# Mutating a minibinder against a DUF6455 protein

The target, a DUF6455 domain-containing protein from Hyphomicrobiales: MRIPDIFQRMTWRADLMEAMIRKLGLSGQIRHLRDTAQVMGNAAHRCLNCEQPDACQEWLARENSPRHPPGYCRNREFFERIIAETEADTRVSSSS

The starting minibinder, 85 residues long: MSFFRETVRDFAEALEKKEVNKEYLKEILEKFEEAVDESPIFFFFLKVFFEQILEELEASDEADEELIEKIKELFEELFRRFRRR

Co-folded model of the target and the binder:
């Protein structure tokens, strides 16, 4: 694989994953994750192996305030875990 | 094109032109740190990127051990700065 192709493929998918994090409202939670570097590195690897970056880019352009990632996302379980953690924290801080 | 993509592209071009010296390493390190400050996920993509580049350089028949060491030092310093975040 040529070095310029590695760079372009990686950087495009990095931008897509960052945009997904922002779109799902997870920027704050991601900054405070206690997961190991291995868990986060595995998430990057899954995004780099995704076969649907065009669909991801189109989804990001269409969706305003999605609550969940698209079904084809290889990081779906990773994002759903963080979403569930964020919602649990919000419910604990709510008065009842 | 995002600042992260521009920065990685500039690094890739410097590697191909063999224009990676001590002064350049200081400059590119600050740019990588700025990108990672914007979004921490970029650090993990850079980690995968550095692993792939080192693997490619080490497999080359014309392996440049000094360049490989400089790249390892660059990533180690970036990782130290990321941990301080």
């Amino acid at each position: 694989m040529r070095i310029p192709d590695i760079f372009q493929r990686m950087t495009w998918r990095a931008d897509l994953m960052e945009a997904m994090i922002r779109k799902l409202g997870l920027s704050g939670q991601i900054r405070h994750l206690r997961d190991t570097a291995q868990v986060m590195g595995n998430a990057a690897h899954r995004c780099l192996n995704c076969e649907q970056p065009d669909a991801c880019q189109e989804w990001l352009a269409r969706e305003n305030s999605p609550r969940h990632p698209p079904g084809y996302c290889r990081n779906r379980e990773f994002f759903e875990r963080i979403i569930a953690e964020t919602e649990a924290d919000t419910r604990v801080s709510s008065s009842s | 094109m995002s600042f992260f993509r521009e920065t990685v592209r500039d690094f890739a071009e410097a590697l191909e032109k063999k224009e990676v010296n001590k002064e350049y390493l200081k400059e590119i390190l600050e740019k990588f740190e700025e990108a990672v400050d914007e979004s921490p996920i970029f650090f993990f993509f850079l980690k995968v990127f550095f692993e792939q580049i080192l693997e490619e350089l080490e497999a080359s028949d014309e392996a440049d051990e000094e360049l490989i060491e400089k790249i390892k030092e660059l990533f180690e310093e970036l990782f130290r700065r990321f941990r301080r975040r």

The site is almost entirely helical. It includes a hydrophobic stretch (target I3, I6, F7, M10, A14 and M17), charged residues (target D15, E18, R22 and R31) and a surface from target A37 to L48. The binder meets it mainly with helices 1 and 3.

Structures and outcomes alike are computed, with each mutation's effect inferred from a predicted interface rather than measured. Each mutant is made from, and compared with, the best design so far, called the template.

## E38D and E51D

Q: What happens when two binder glutamates are shortened?

A: The mutant is a poorer predicted binder, so the template stays. In helix 2, binder E38 grazes target R31, whereas D38 holds no steady contact, and binder P40 also leaves that arginine. Position 51, in helix 3, has no steady partner either way. A looser hold around target R31 may be responsible.

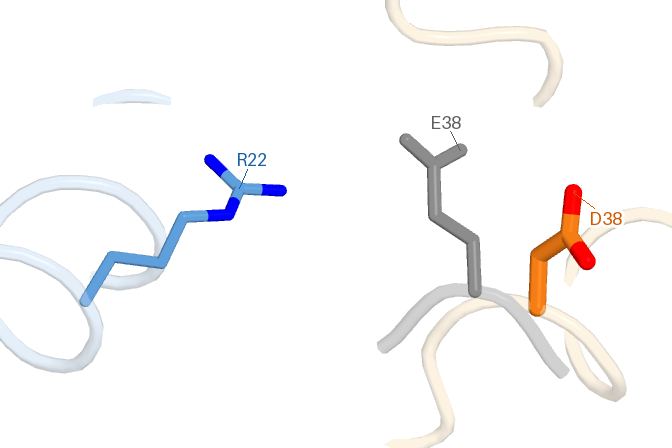
E38D beside target R22, with the old side chain gray, the new one orange and target residues blue. Each close-up shows one of several predicted models, with close polar atoms joined by dashes; a bond that most other predictions lack is treated as absent in the text.

## F11V and F45Y

Q: How does the binder fare with two phenylalanines replaced?

A: It becomes a far poorer predicted binder and is dropped. No reliable bound arrangement emerges. Binder F11, in helix 1, only brushes target F7, but F45, in helix 3, nestles among target M10, R13, A14, M17, A44, C47 and L48. That largely nonpolar pocket may not accept a hydroxyl, though F11V could also contribute.

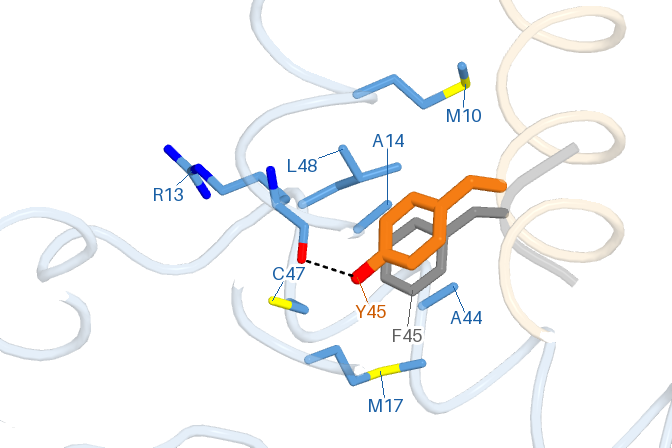
F45Y among target M10, R13, A14, M17, A44, C47 and L48.

## F42Y and F44Y

Q: What comes of adding hydroxyls to two rings in helix 3?

A: A better predicted binder results and becomes the template. Binder Y42 still lies against target A14 and E18 and adds a hydrogen bond to target D15. Binder Y44 keeps target A37 and M40 and also reaches G41. Elsewhere, binder R5 gains a hydrogen bond to target T11, and binder D37 and E38 form backbone hydrogen bonds with target R31. Tyrosine plausibly suits positions where a ring can pack while its tip meets polar groups or water, but the credit cannot be divided.

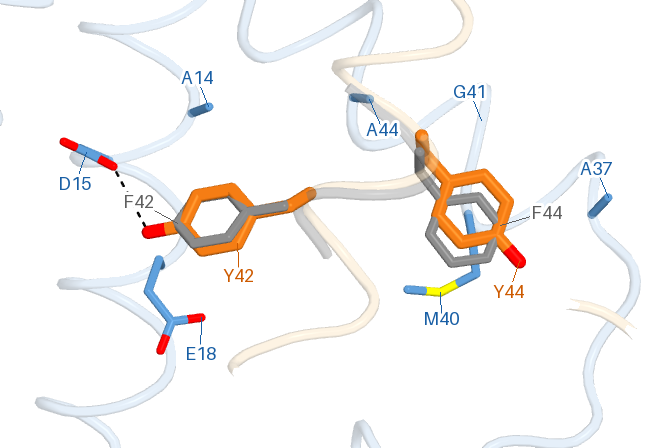
F42Y and F44Y with target A14, D15, E18, A37, M40 and G41.

## Y44M

Q: What does methionine do in place of this tyrosine?

A: It makes a poorer predicted binder, and Y44 stays. Binder M44 touches the same target A37, M40 and G41, and binder E56 even gains contact with target M1, so the contacts do not explain the loss. Perhaps a rigid ring covers this surface better than a flexible chain.

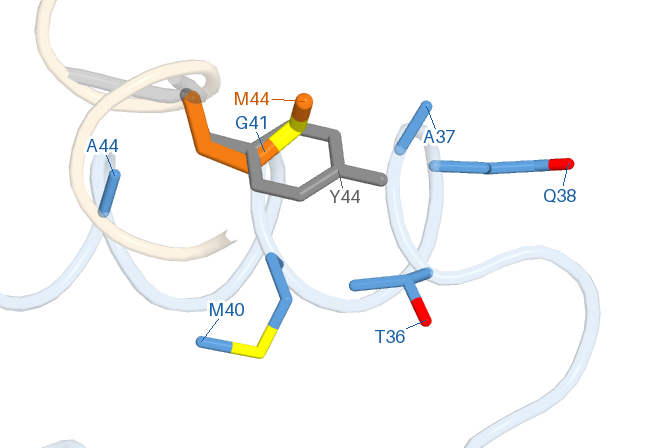
Y44M against target A37, M40 and G41.

## S39A and V48I

Q: What is the effect of a loop alanine and an isoleucine in helix 3?

A: The pair gives a better predicted binder, and both are carried forward. Binder A39 trades serine's hydrogen bond to target E18 for simple packing. Binder I48 retains target H45 and L48 and extends to target A44, although binder P40 loses target I30. Isoleucine's extra carbon may fill spare room, but neither mutation is tested alone.

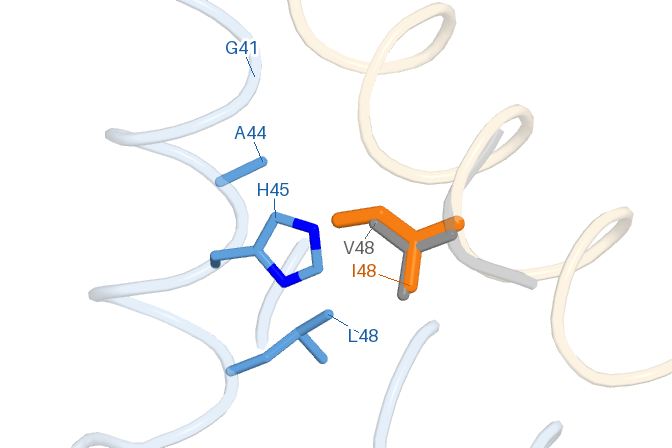
V48I beside target A44, H45 and L48.

## Y44F and F45Q

Q: What follows when position 44 loses its hydroxyl and position 45 takes an amide?

A: This mutant is a much poorer predicted binder and is discarded. Binder Q45 keeps only target A14 from the pocket, while F44 exchanges target G41 for T36. The binder shifts, picking up a salt bridge from its R5 to target D15, but its S2 loses that aspartate and its F4 leaves target M10 and T11. Vacating the pocket is the likelier cause, since the starting design already carries F44.

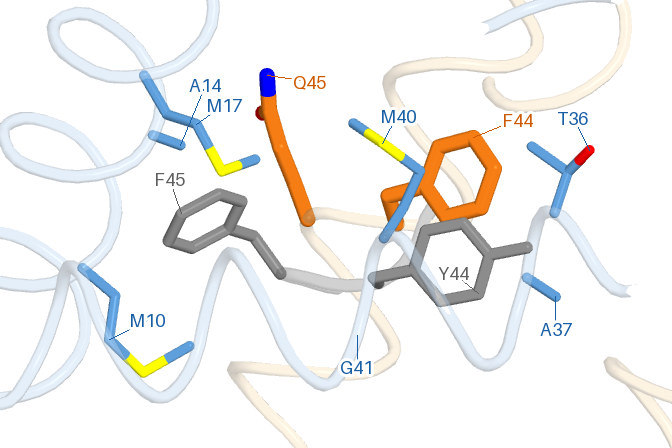
F45Q and Y44F with target M10, A14, M17, T36, A37 and M40.

## A12V

Q: How does a larger side chain at this helix 1 position fare?

A: The new template is this mutant, a better predicted binder. Binder A12 only skims target I3 and F7, whereas V12 rests against both. Binder L57 also gains target I3, while binder E16 leaves target P4. Valine's two methyl groups probably close a gap between nonpolar surfaces.

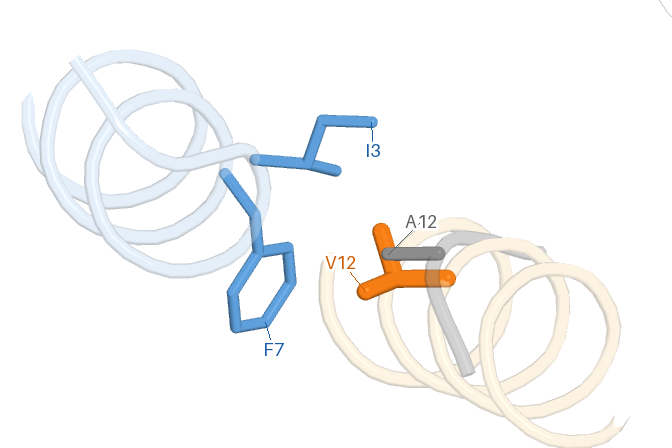
A12V next to target I3 and F7.

## A39Y and E56L

Q: What do a loop tyrosine and a leucine in helix 3 bring?

A: Together they yield a poorer predicted binder, and neither is kept. Binder Y39, despite its bulk, still meets only target E18. Binder L56 reaches target I6 but gives up glutamate's packing and backbone hydrogen bond with target M1. Binder I53 loses target I6, and binder L57 loses target I3, so the leucine may displace existing packing.

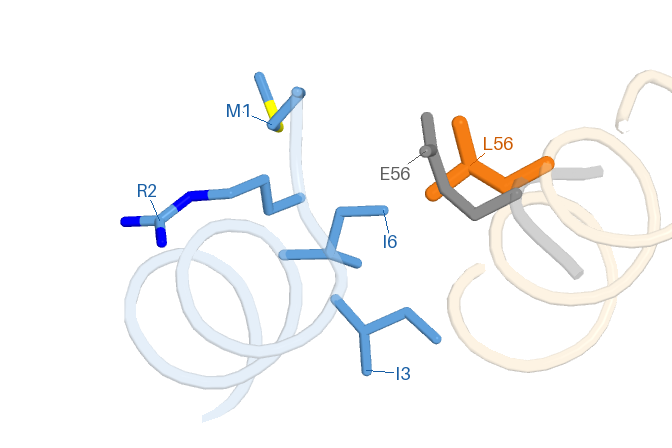
E56L near target M1, I3 and I6.

## E16D and I53V

Q: What happens when each side chain loses one carbon?

A: The mutant is about as good a predicted binder, so the template stands. In helix 1, binder D16 loses a marginal touch with target P4. In helix 3, V53 keeps target I3 but not I6. Binder E56 gains target I3 and binder F82 gains target R34, possibly offsetting those losses.

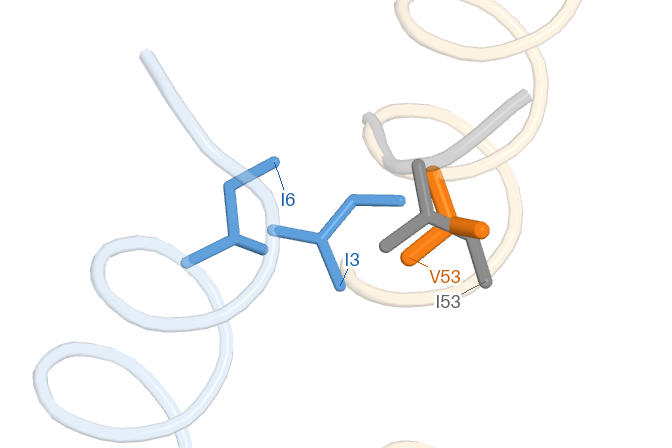
I53V beside target I3 and I6.

## R5N and L57N

Q: How does asparagine fare in helices 1 and 3?

A: A far poorer predicted binder emerges and is set aside. Binder N5 preserves the hydrogen bond to target T11 but loses arginine's packing against target F7. Binder N57 loses target I3, and binder E56 loses its hydrogen bond to target M1. Short polar side chains seem to cover these hydrophobic residues badly, though either mutation could dominate.

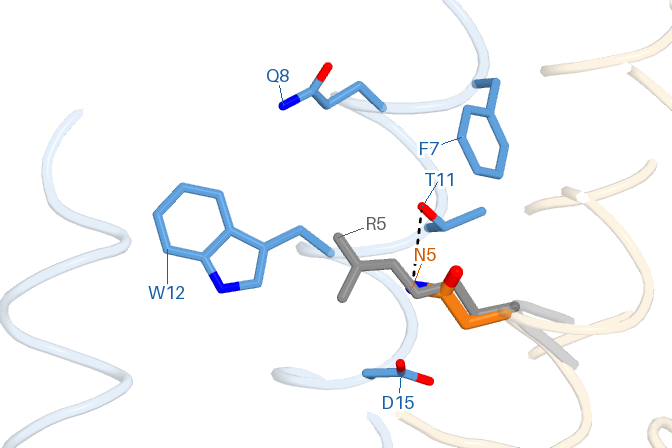
R5N with target F7, T11 and D15.

## E38Q

Q: What does neutralizing this helix 2 residue do?

A: The design is essentially unchanged as a predicted binder, and E38 stays. Binder Q38 gives up the template's salt bridge with target R22 but keeps the backbone hydrogen bond with target R31. The salt bridge apparently adds little.

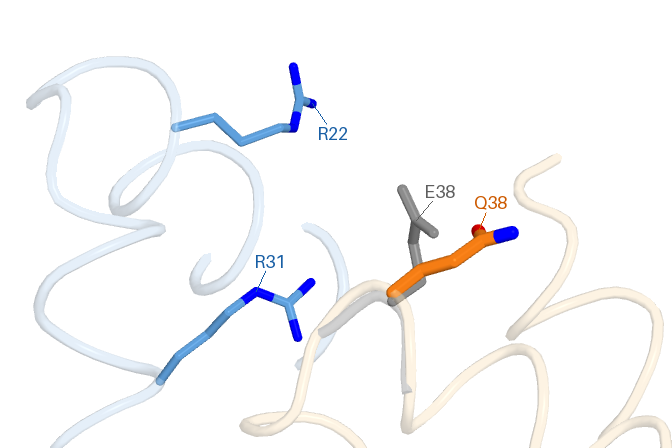
E38Q near target R22 and R31.

## R5L and I53A

Q: What about leucine at position 5 with alanine at 53?

A: The combination is a much poorer predicted binder and is not kept. Binder L5 touches target T11 but cannot hydrogen-bond to it, and loses target F7. Binder A53 retains only target I3. Binder V8 leaves target M10, and new contacts with target P4 do not compensate. V53 also loses target I6, in a mutant that holds level, which points toward R5L, though alanine is a deeper cut.

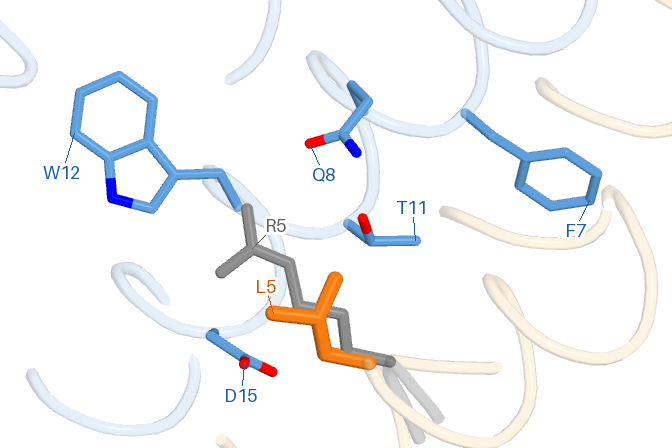
R5L with target F7, T11 and D15.

## E38K

Q: What if the charge at position 38 is reversed?

A: The mutant is neither a better nor a poorer predicted binder to any clear degree, and the template remains. Binder K38 loses the salt bridge with target R22, while the backbone hydrogen bond with target R31 persists. As with glutamine, charge seems unimportant here.

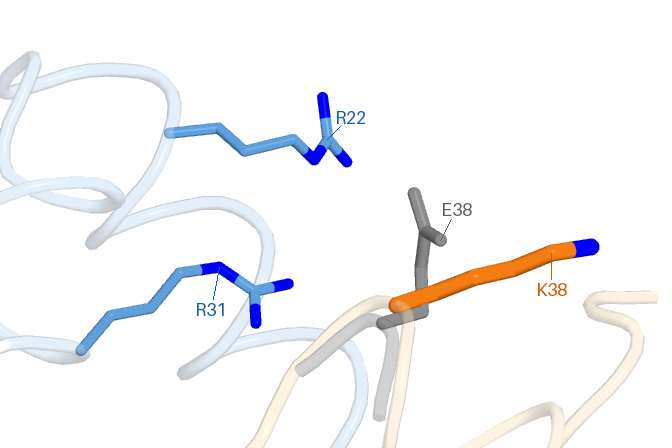
E38K near target R22 and R31.

## F45K

Q: How does lysine fare at position 45?

A: It makes a far poorer predicted binder, so F45 stays. No dependable placement on the target is found. This single mutation isolates the position: the ring sits among target M10, R13, A14, M17, A44 and C47, where burying a charge is probably costly. The tyrosine and glutamine mutants fit the same dislike of polar groups.

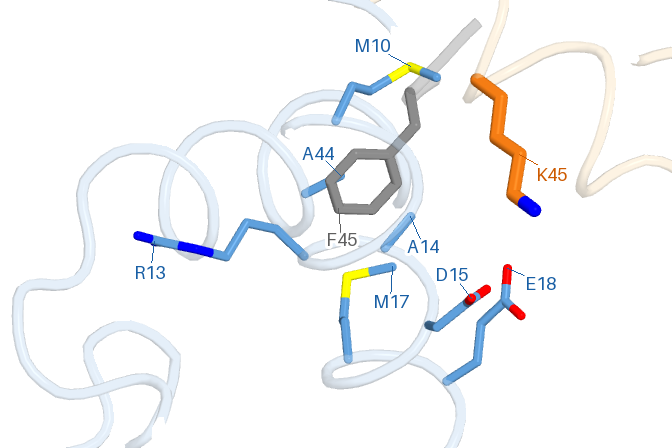
F45K among target M10, R13, A14, M17 and A44.

## R5D and I48V

Q: What results from an aspartate at position 5 and a return to valine at 48?

A: The result, a much poorer predicted binder, is dropped. Binder D5 loses target F7 and T11 and puts a negative charge near target D15. Binder V48 keeps only target L48, and binder L57 leaves target I3. Repulsion and thinner packing may both contribute.

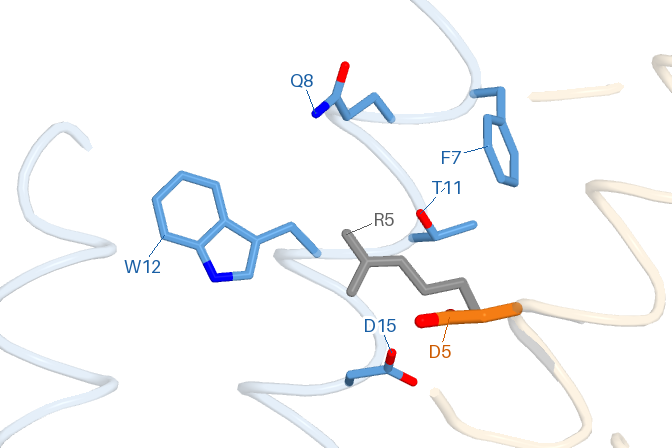
R5D with target F7, T11 and D15.

## L57I

Q: What does moving the side-chain branch do at this helix 3 position?

A: It gives a comparable predicted binder, so L57 is retained. Binder I57 lies against target I3 just as leucine does, suggesting that either nonpolar shape serves.

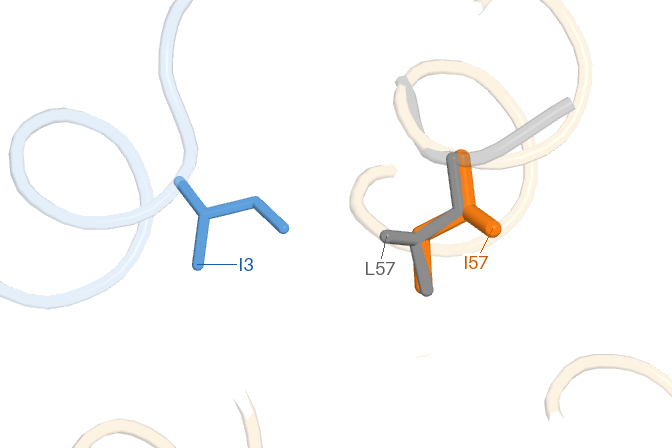
L57I beside target I3.

## What this target wants

The best design carries A12V, S39A, F42Y, F44Y and V48I. It is a far better predicted binder than the start, with a confidently modelled interface.

Its sequence: MSFFRETVRDFVEALEKKEVNKEYLKEILEKFEEAVDEAPIYFYFLKIFFEQILEELEASDEADEELIEKIKELFEELFRRFRRR

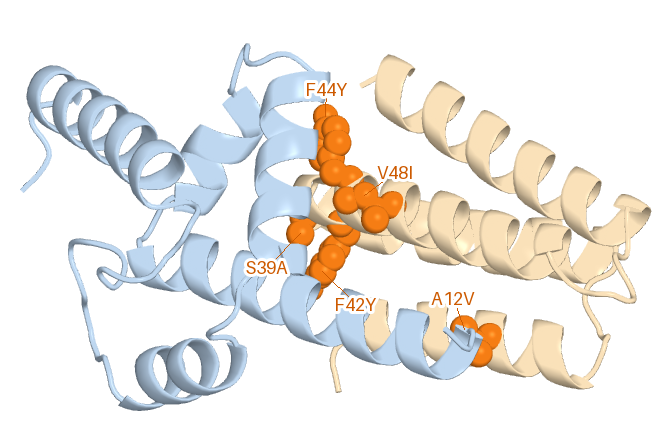
The final complex, with the target pale blue, the binder pale orange and side chains that differ from the start as orange spheres.

The predictions favor a nonpolar center, with binder F45 in the pocket around target M10, A14 and M17. Beside it, they favor tyrosine at binder 42, hydrogen-bonded to target D15, and tyrosine over methionine at 44. Isoleucine at binder 48 and alanine at 39 help as a pair. Binder F4, V8, I41 and F49 add hydrophobic contact but are untested.

Near target I3 and F7, the predictions favor valine over alanine at binder 12 and accept leucine or isoleucine at 57. Arginine at binder 5 offers both reach to target F7 and a hydrogen bond to target T11. Every mutant replacing it is a far poorer predicted binder, although each has a second mutation. Binder 38 tolerates glutamate, glutamine or lysine.

The predictions argue against polar or charged groups at binder 45, an acid at 5 near target D15, and added bulk that displaces existing packing.